# Side-chain replacements in an antibody Fv against rice non-specific lipid-transfer protein 2

The starting design was an antibody Fv set against several helices and adjoining loops of non-specific lipid-transfer protein 2 from Oryza sativa subsp. japonica. All structures and binding outcomes described here were computed, not measured. Residues are numbered sequentially along each chain, without an antibody numbering scheme.

Target sequence: AGCNAGQLTVCTGAIAGGARPTAACCSSLRAQQGCFCQFAKDPRYGRYVNSPNARKAVSSCGIALPTCH

Starting design: VH: EVQLVESGGGLVQPGGSLRLSCAASGFTFSEYQMNWVRQAPGKGLEWVGEIKSDFGGGTTHYAESVKGRFTISRDDSKNSLYLQMNSLKTEDTAVYYCARTYLDDGDGDSYGLGLDPWGQGTTVTVSS VL: DIVMTQTPLSLSVTPGQPASISCKSSQSIELFDEVTFLNWVLQKPGQSPQRLIYEVSKRASGVPDRFSGSGSGTDFTLKISRVEAEDVGVYYCMQSLDLPTFGQGTKLEIK

Structure prediction before any mutation:
Amino acid sequence: AGCNAGQLTVCTGAIAGGARPTAACCSSLRAQQGCFCQFAKDPRYGRYVNSPNARKAVSSCGIALPTCH
Amino acid sequence: EVQLVESGGGLVQPGGSLRLSCAASGFTFSEYQMNWVRQAPGKGLEWVGEIKSDFGGGTTHYAESVKGRFTISRDDSKNSLYLQMNSLKTEDTAVYYCARTYLDDGDGDSYGLGLDPWGQGTTVTVSS
Amino acid sequence: DIVMTQTPLSLSVTPGQPASISCKSSQSIELFDEVTFLNWVLQKPGQSPQRLIYEVSKRASGVPDRFSGSGSGTDFTLKISRVEAEDVGVYYCMQSLDLPTFGQGTKLEIK
């Protein structure tokens, strides 16, 4: 399936609020893993996806962050 | 019975310092971002600053009006939040509230990051 | 900073009549096209603030259903279908997407 930023809604506390991601959040991040660079480029929410909060959340879920070009 | 109780307010001269405390109970304090919000006499609410949870590294952010003068800290072993206020000005006169950033871990229905609960407030008066 | 603007700043209402408060944000407070970070906070006379509405339209626990929130984009509204004496106080809108900011407050009085 394609990239769907709406699937990251369950991660709002982690990405916007800096909280520990829930299991549901980690599952959603894993499912959208291939889409991170597309999300990071989107002016609507790139600053949140690129943020230290988001980086910590992804990392704590055991997901490697891609280098975006 | 989530509760937040502020203390440490008082009268202080301009240029002085004061340290406020907020005692938390009824929730796992270390997992929550905490906030200070103030209200000058007869005025509205003004956010002062935040401190992230242990997971968030305890990182702080401040309103421009207090940056460089106020320091937020926490002691998770004592379930306590602190506000160190230095170089106080008369415009810092206010009731100071602590407030918790709400997280919805249970039902999956709330992601809005509102402030709940609020403490009862403690009054700081900066006057000659 | 995201500026939150409330109108009116003061409202005097006959008991049993409706009340409506407007809140406008200086920019979108939505994330992931799904969550809008608009909150309403009530401060009753002599009391600390309390959460009333979150995510535009969701009532906090214990809030009567005569309170309703609505809106999208940058324009939001709090409505009280029938004002009661215990509803007096100051109502603030607040955004929580970025560093929190509050509207100026709307004082609701009974006339």

Light-chain CDR-L1 covered a largely hydrophobic patch. Its Phe32 lay against target Ala5, Leu8, Ile15 and Tyr45, and its Leu31 against target Tyr45 and Tyr48. Nearby, light-chain Asp33 and Asp98 formed salt bridges with target Arg44 and Arg47, respectively. Heavy-chain CDR-H3 followed the target from Thr9 to Ala19, while heavy-chain Phe55 rested on target Ala19, Arg20, Pro21, Lys56 and Ser60. Heavy-chain Glu31 paired with target Arg20. This design was the first reference, meaning the best design so far, from which each new one was made and against which it was compared.

(1) Heavy-chain K52T/Y111Q with light-chain F32V came out far behind in the prediction. No reliable pose was obtained, so the new contacts could not be assigned. The replacements removed two aromatic rings, that of light-chain Phe32 from the hydrophobic patch and that of heavy-chain Tyr111 from target Thr9, Val10 and Thr12. Heavy-chain Lys52 had made only glancing contact. Lost packing was a plausible cause, but the three effects could not be separated.

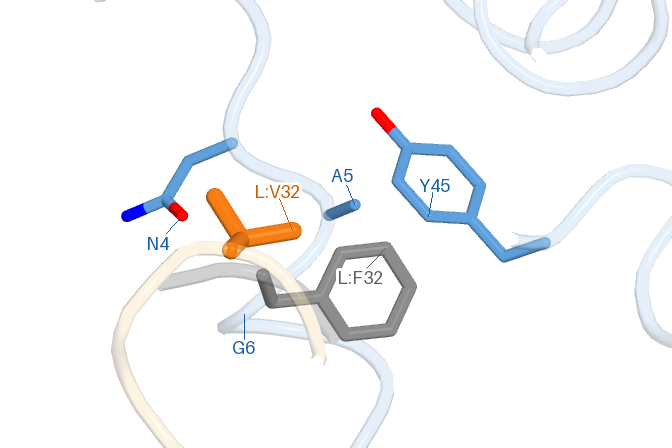
Light-chain F32V near target Asn4, Ala5, Gly6 and Tyr45, with the old binder laid onto the new pose, the old side chain gray, the new one orange and target residues blue. In every panel, a dashed line is a polar contact in that particular model; only those that persist from model to model count as bonds in the text.

(2) Heavy-chain G57Y, in CDR-H2, was predicted to be damaging. The glycine had only brushed target Lys56, whereas the tyrosine lay against it. Elsewhere, the salt bridge to target Arg20 passed from heavy-chain Glu31 to heavy-chain Asp54, and heavy-chain Leu103 left target Ala19. Accommodating the ring may have cost more than its contact returned. The starting design remained the reference.

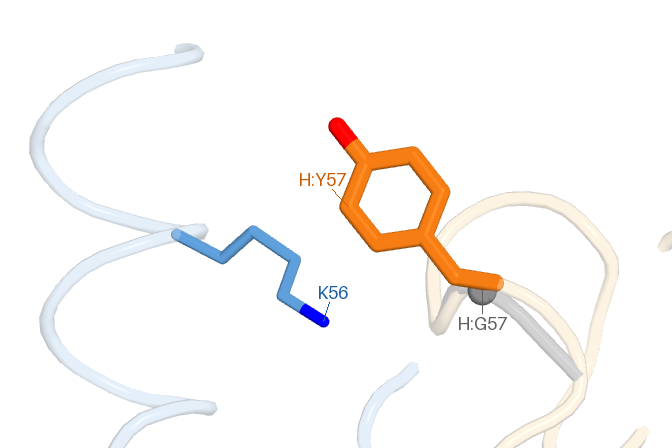
Heavy-chain G57Y beside target Lys56.

(3) Heavy-chain Q33K/K52D/G56Y came out ahead in the prediction and became the reference. In CDR-H2, where Gly56 had scarcely reached the target, Tyr56 hydrogen-bonded to the backbone of target Ala14 and Ala19 and fitted against Gly18, Ala19, Asn53 and Lys56. Heavy-chain Asp52 gained a hydrogen bond to target Asn53, while position 33 in CDR-H1 stayed marginal. Heavy-chain Phe55 and Leu103 lost their packing with target Ala19. Small target residues leave the backbone accessible here, which probably suited a ring bearing a hydroxyl, although no single replacement could be credited.

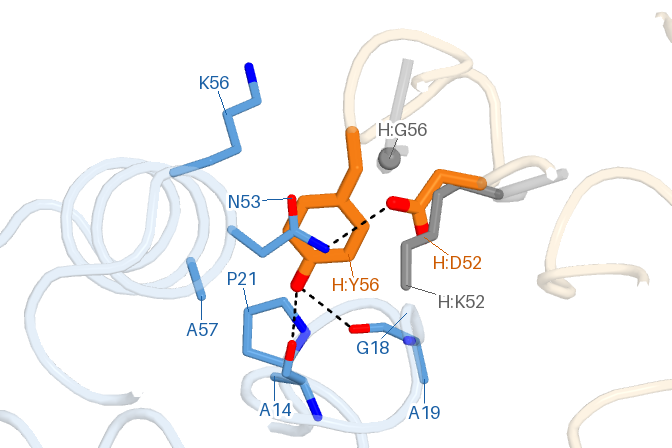
Heavy-chain K52D/G56Y with target Ala14, Gly18, Ala19, Pro21, Asn53, Lys56 and Ala57.

(4) The prediction placed heavy-chain D52R/F55W/Y56N far behind the new reference. Within CDR-H2, Arg52 kept the hydrogen bond to target Asn53, and Trp55 spread over target Gly18 to Pro21 and Lys56 but left Ser60. Heavy-chain Asn56 bonded to target Asn53 and the Gly18 backbone, yet lacked the tyrosine's two backbone bonds and most of its packing. That loss may have mattered, as may the bulkier ring or a positive charge near target Lys56.

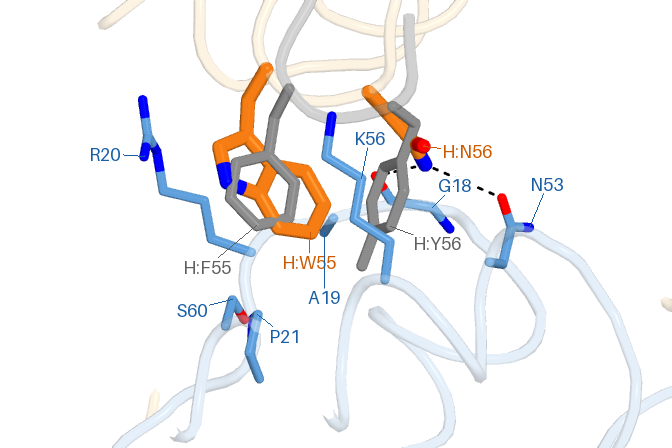
Heavy-chain F55W/Y56N with target Gly18 to Pro21, Asn53, Lys56 and Ser60.

(5) Light-chain F37L, in CDR-L1, was predicted to be advantageous and was carried forward. Leucine contacted target Thr12 as phenylalanine had, and light-chain Leu31 now reached that threonine too. Heavy-chain Lys33 gained a hydrogen bond to the target Ala16 backbone, and a backbone-to-backbone bond joined heavy-chain Ser53 to target Gly18. The smaller hydrophobic side chain may have let both chains settle more closely.

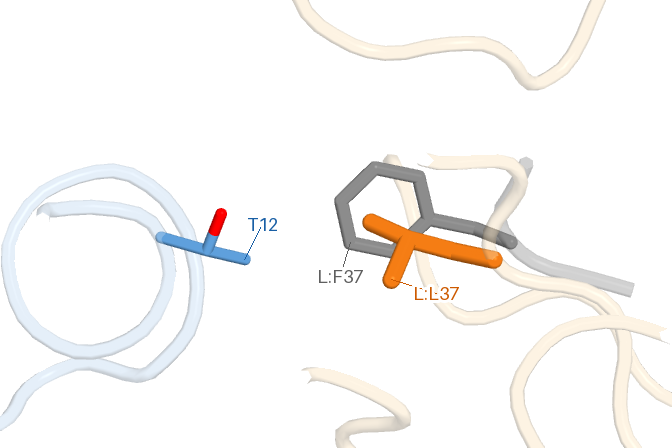
Light-chain F37L beside target Thr12.

(6) With light-chain F32Y, the design came out behind in the prediction. Tyrosine retained the contacts with target Ala5, Leu8, Ile15 and Tyr45 and added Val49. The heavy chain gained some packing, but its Lys33 and Ser53 lost their hydrogen bonds to the target backbone. A hydroxyl is costly to bury among nonpolar groups, and it may also have shifted the pose.

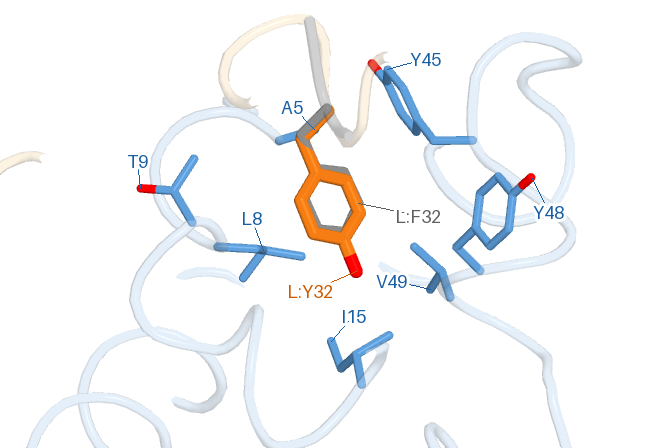
Light-chain F32Y among target Ala5, Leu8, Thr9, Ile15, Tyr45, Tyr48 and Val49.

(7) Light-chain D33F was predicted to be damaging. This CDR-L1 aspartate had formed a salt bridge with target Arg44 and a hydrogen bond with Tyr45. Phenylalanine lay against both residues but could make neither bond, and the backbone link between heavy-chain Ser53 and target Gly18 also disappeared. Nonpolar contact was apparently a poor substitute for charge pairing here.

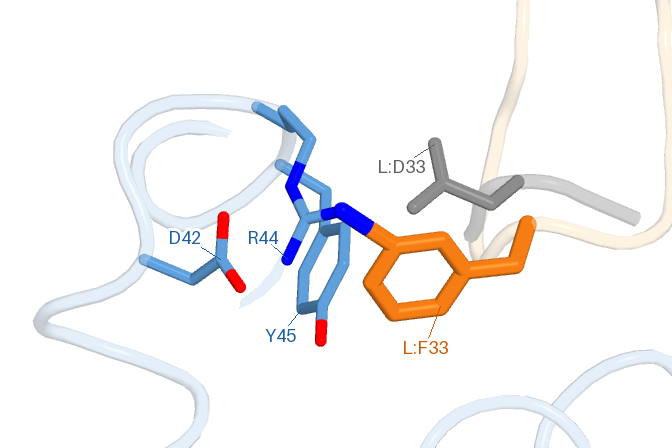
Light-chain D33F near target Asp42, Arg44 and Tyr45.

(8) Light-chain L97Y, in CDR-L3, left the design behind the reference in the prediction. Like leucine, tyrosine rested on target Tyr48, and it added a hydrogen bond to that residue involving the backbone. Further contacts appeared with target Val10, Arg20 and Arg47, while the backbone link from heavy-chain Ser53 to target Gly18 was lost. These changes did not clearly explain the outcome.

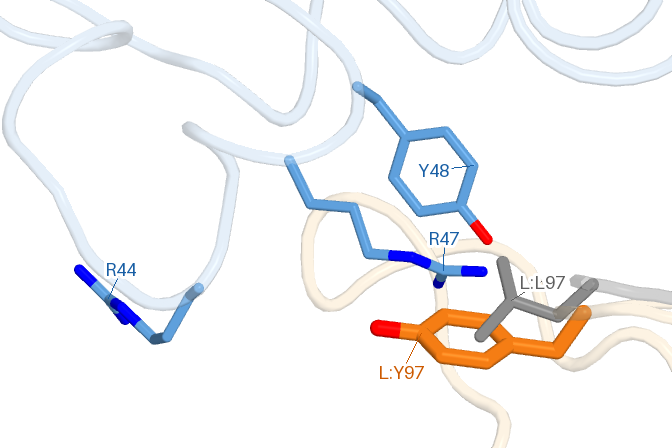
Light-chain L97Y near target Arg44, Arg47 and Tyr48.

(9) Heavy-chain F55E was predicted to be severely damaging, and the complex could not be modelled with confidence. The CDR-H2 phenylalanine had covered target Arg20, Pro21, Lys56 and Ser60. Although two of these are positively charged, their long aliphatic stems and the proline ring offer a nonpolar surface, which probably suited an aromatic ring much better than a carboxylate.

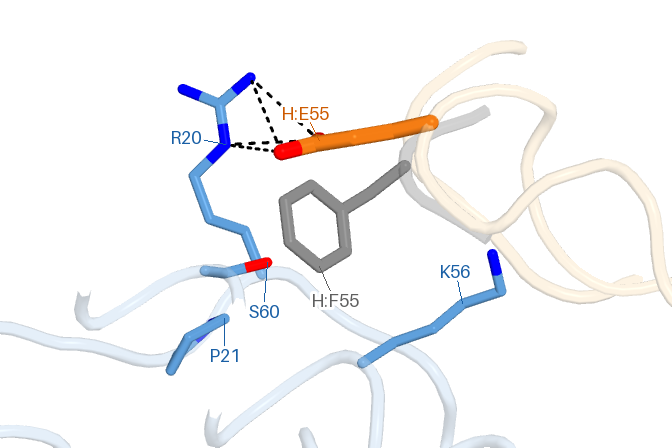
Heavy-chain F55E with target Arg20, Pro21, Lys56 and Ser60.

(10) Heavy-chain Y111S, in CDR-H3, was predicted to be tolerated, finishing about level with the reference, and was not retained. Serine kept the contact with target Thr12 but gave up Thr9 and Val10, while light-chain Phe32 gained target Tyr48. The tyrosine ring thus seemed dispensable, making its loss alone an unlikely explanation for design 1.

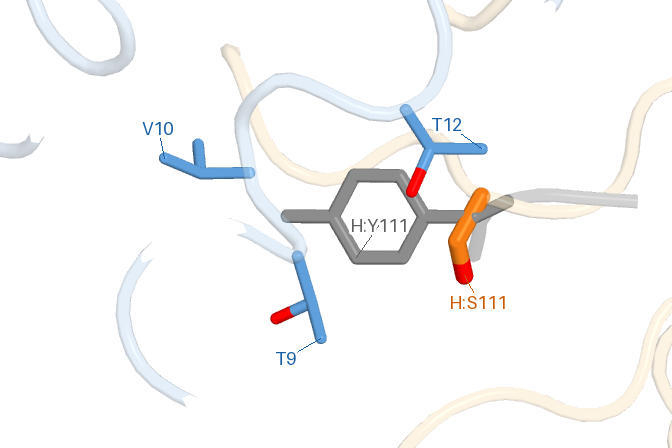
Heavy-chain Y111S beside target Thr9, Val10 and Thr12.

(11) Combining heavy-chain K33H with light-chain F32Y/E34Y put the design far behind in the prediction, without a dependable pose. In the reference, heavy-chain Lys33 had bonded to the target Ala16 backbone and touched Gly17. Light-chain Phe32 had occupied the hydrophobic patch, and light-chain Glu34 had lain against target Gly6 and Thr9. F32Y alone had been less damaging in design 6, suggesting that one or both of the other replacements added to the harm.

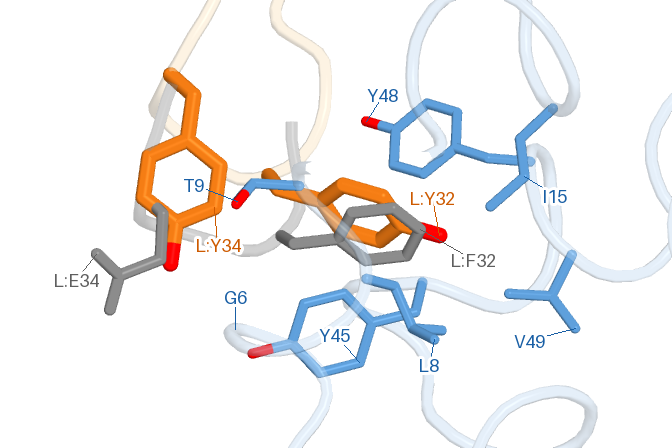
Light-chain F32Y/E34Y with target Gly6, Leu8, Thr9, Ile15, Tyr45, Tyr48 and Val49.

(12) Heavy-chain L103A, in CDR-H3, came out ahead in the prediction and became the reference. Leucine had contacted target Ala19 in the preceding reference, whereas alanine only grazed Gly13. New packing joined heavy-chain Glu31 to target Arg20, heavy-chain Thr101 to target Gly17 and light-chain Phe32 to target Val49, although heavy-chain Lys33 and Ser53 lost their bonds to the target backbone. Removing bulk may have improved the fit of the surrounding loops.

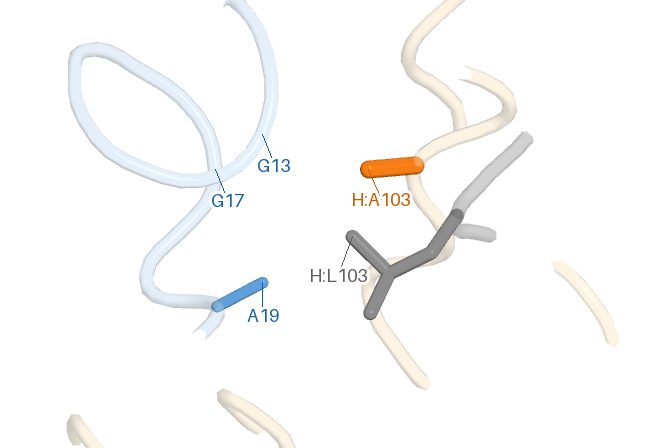
Heavy-chain L103A near target Gly13, Gly17 and Ala19.

(13) Light-chain L31S was predicted to be highly damaging, and no trustworthy pose emerged. This CDR-L1 leucine had spanned target Thr12 and Tyr48, linking two helical segments of the site. A short, polar serine presumably could not fill that space.

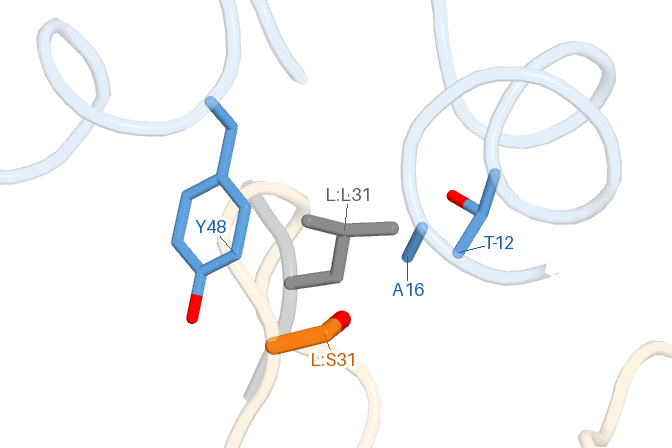
Light-chain L31S near target Thr12, Ala16 and Tyr48.

(14) Heavy-chain D52Y came out about level in the prediction, so the reference was unchanged. Tyrosine preserved the hydrogen bond to target Asn53 and added packing against Gly18 and Asn53. Elsewhere, heavy-chain Lys33 regained its bond to target Ala16, and light-chain Phe32 exchanged target Val49 for Thr9. A negative charge therefore seemed unnecessary at this CDR-H2 position, and the added contacts brought no evident benefit.

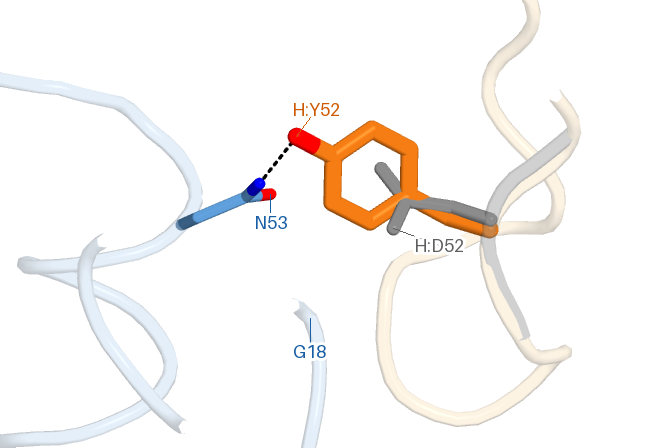
Heavy-chain D52Y beside target Gly18 and Asn53.

The best design overall was design 12, carrying heavy-chain Q33K/K52D/G56Y/L103A and light-chain F37L. It came out far ahead of the starting design in the prediction, and its interface was modelled with confidence.

Final design: VH: EVQLVESGGGLVQPGGSLRLSCAASGFTFSEYKMNWVRQAPGKGLEWVGEIDSDFYGGTTHYAESVKGRFTISRDDSKNSLYLQMNSLKTEDTAVYYCARTYADDGDGDSYGLGLDPWGQGTTVTVSS VL: DIVMTQTPLSLSVTPGQPASISCKSSQSIELFDEVTLLNWVLQKPGQSPQRLIYEVSKRASGVPDRFSGSGSGTDFTLKISRVEAEDVGVYYCMQSLDLPTFGQGTKLEIK

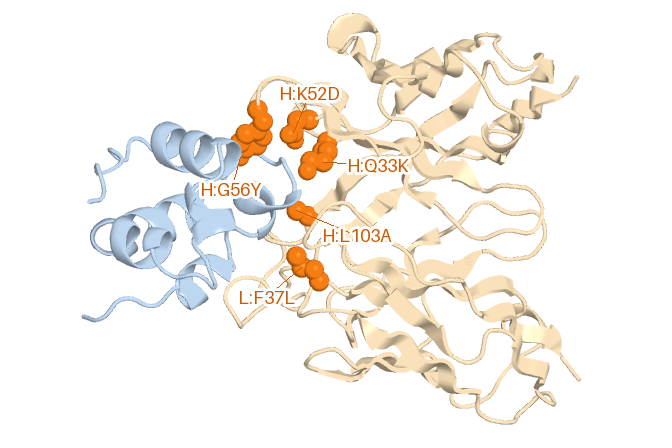
The whole final complex, with the target pale blue, the binder pale orange and the side chains that differ from the start shown as orange spheres.

Against this target, the predictions favored hydrophobic anchors on both chains. These were light-chain Phe32 in the patch around target Leu8, Ile15 and Tyr45, light-chain Leu31 across target Thr12 and Tyr48, and heavy-chain Phe55 over target Arg20, Pro21 and Lys56. They also favored an acidic light-chain residue 33 facing target Arg44. The salt bridges to target Arg20 and Arg47 persisted but were not tested directly. Heavy-chain Tyr56, bonded to the target backbone, belonged to a favorable set of replacements, as did a hydrogen-bond partner for target Asn53 at heavy-chain position 52, where aspartate and tyrosine served similarly. Smaller nonpolar side chains were preferred at light-chain position 37 and heavy-chain position 103, and heavy-chain position 111 did not need a ring.

The predictions disfavored adding polarity or charge to the hydrophobic anchors, trading the salt bridge to target Arg44 for packing, and placing tyrosine at heavy-chain position 57 or light-chain position 97. Additional contacts alone were a poor guide to better predicted binding.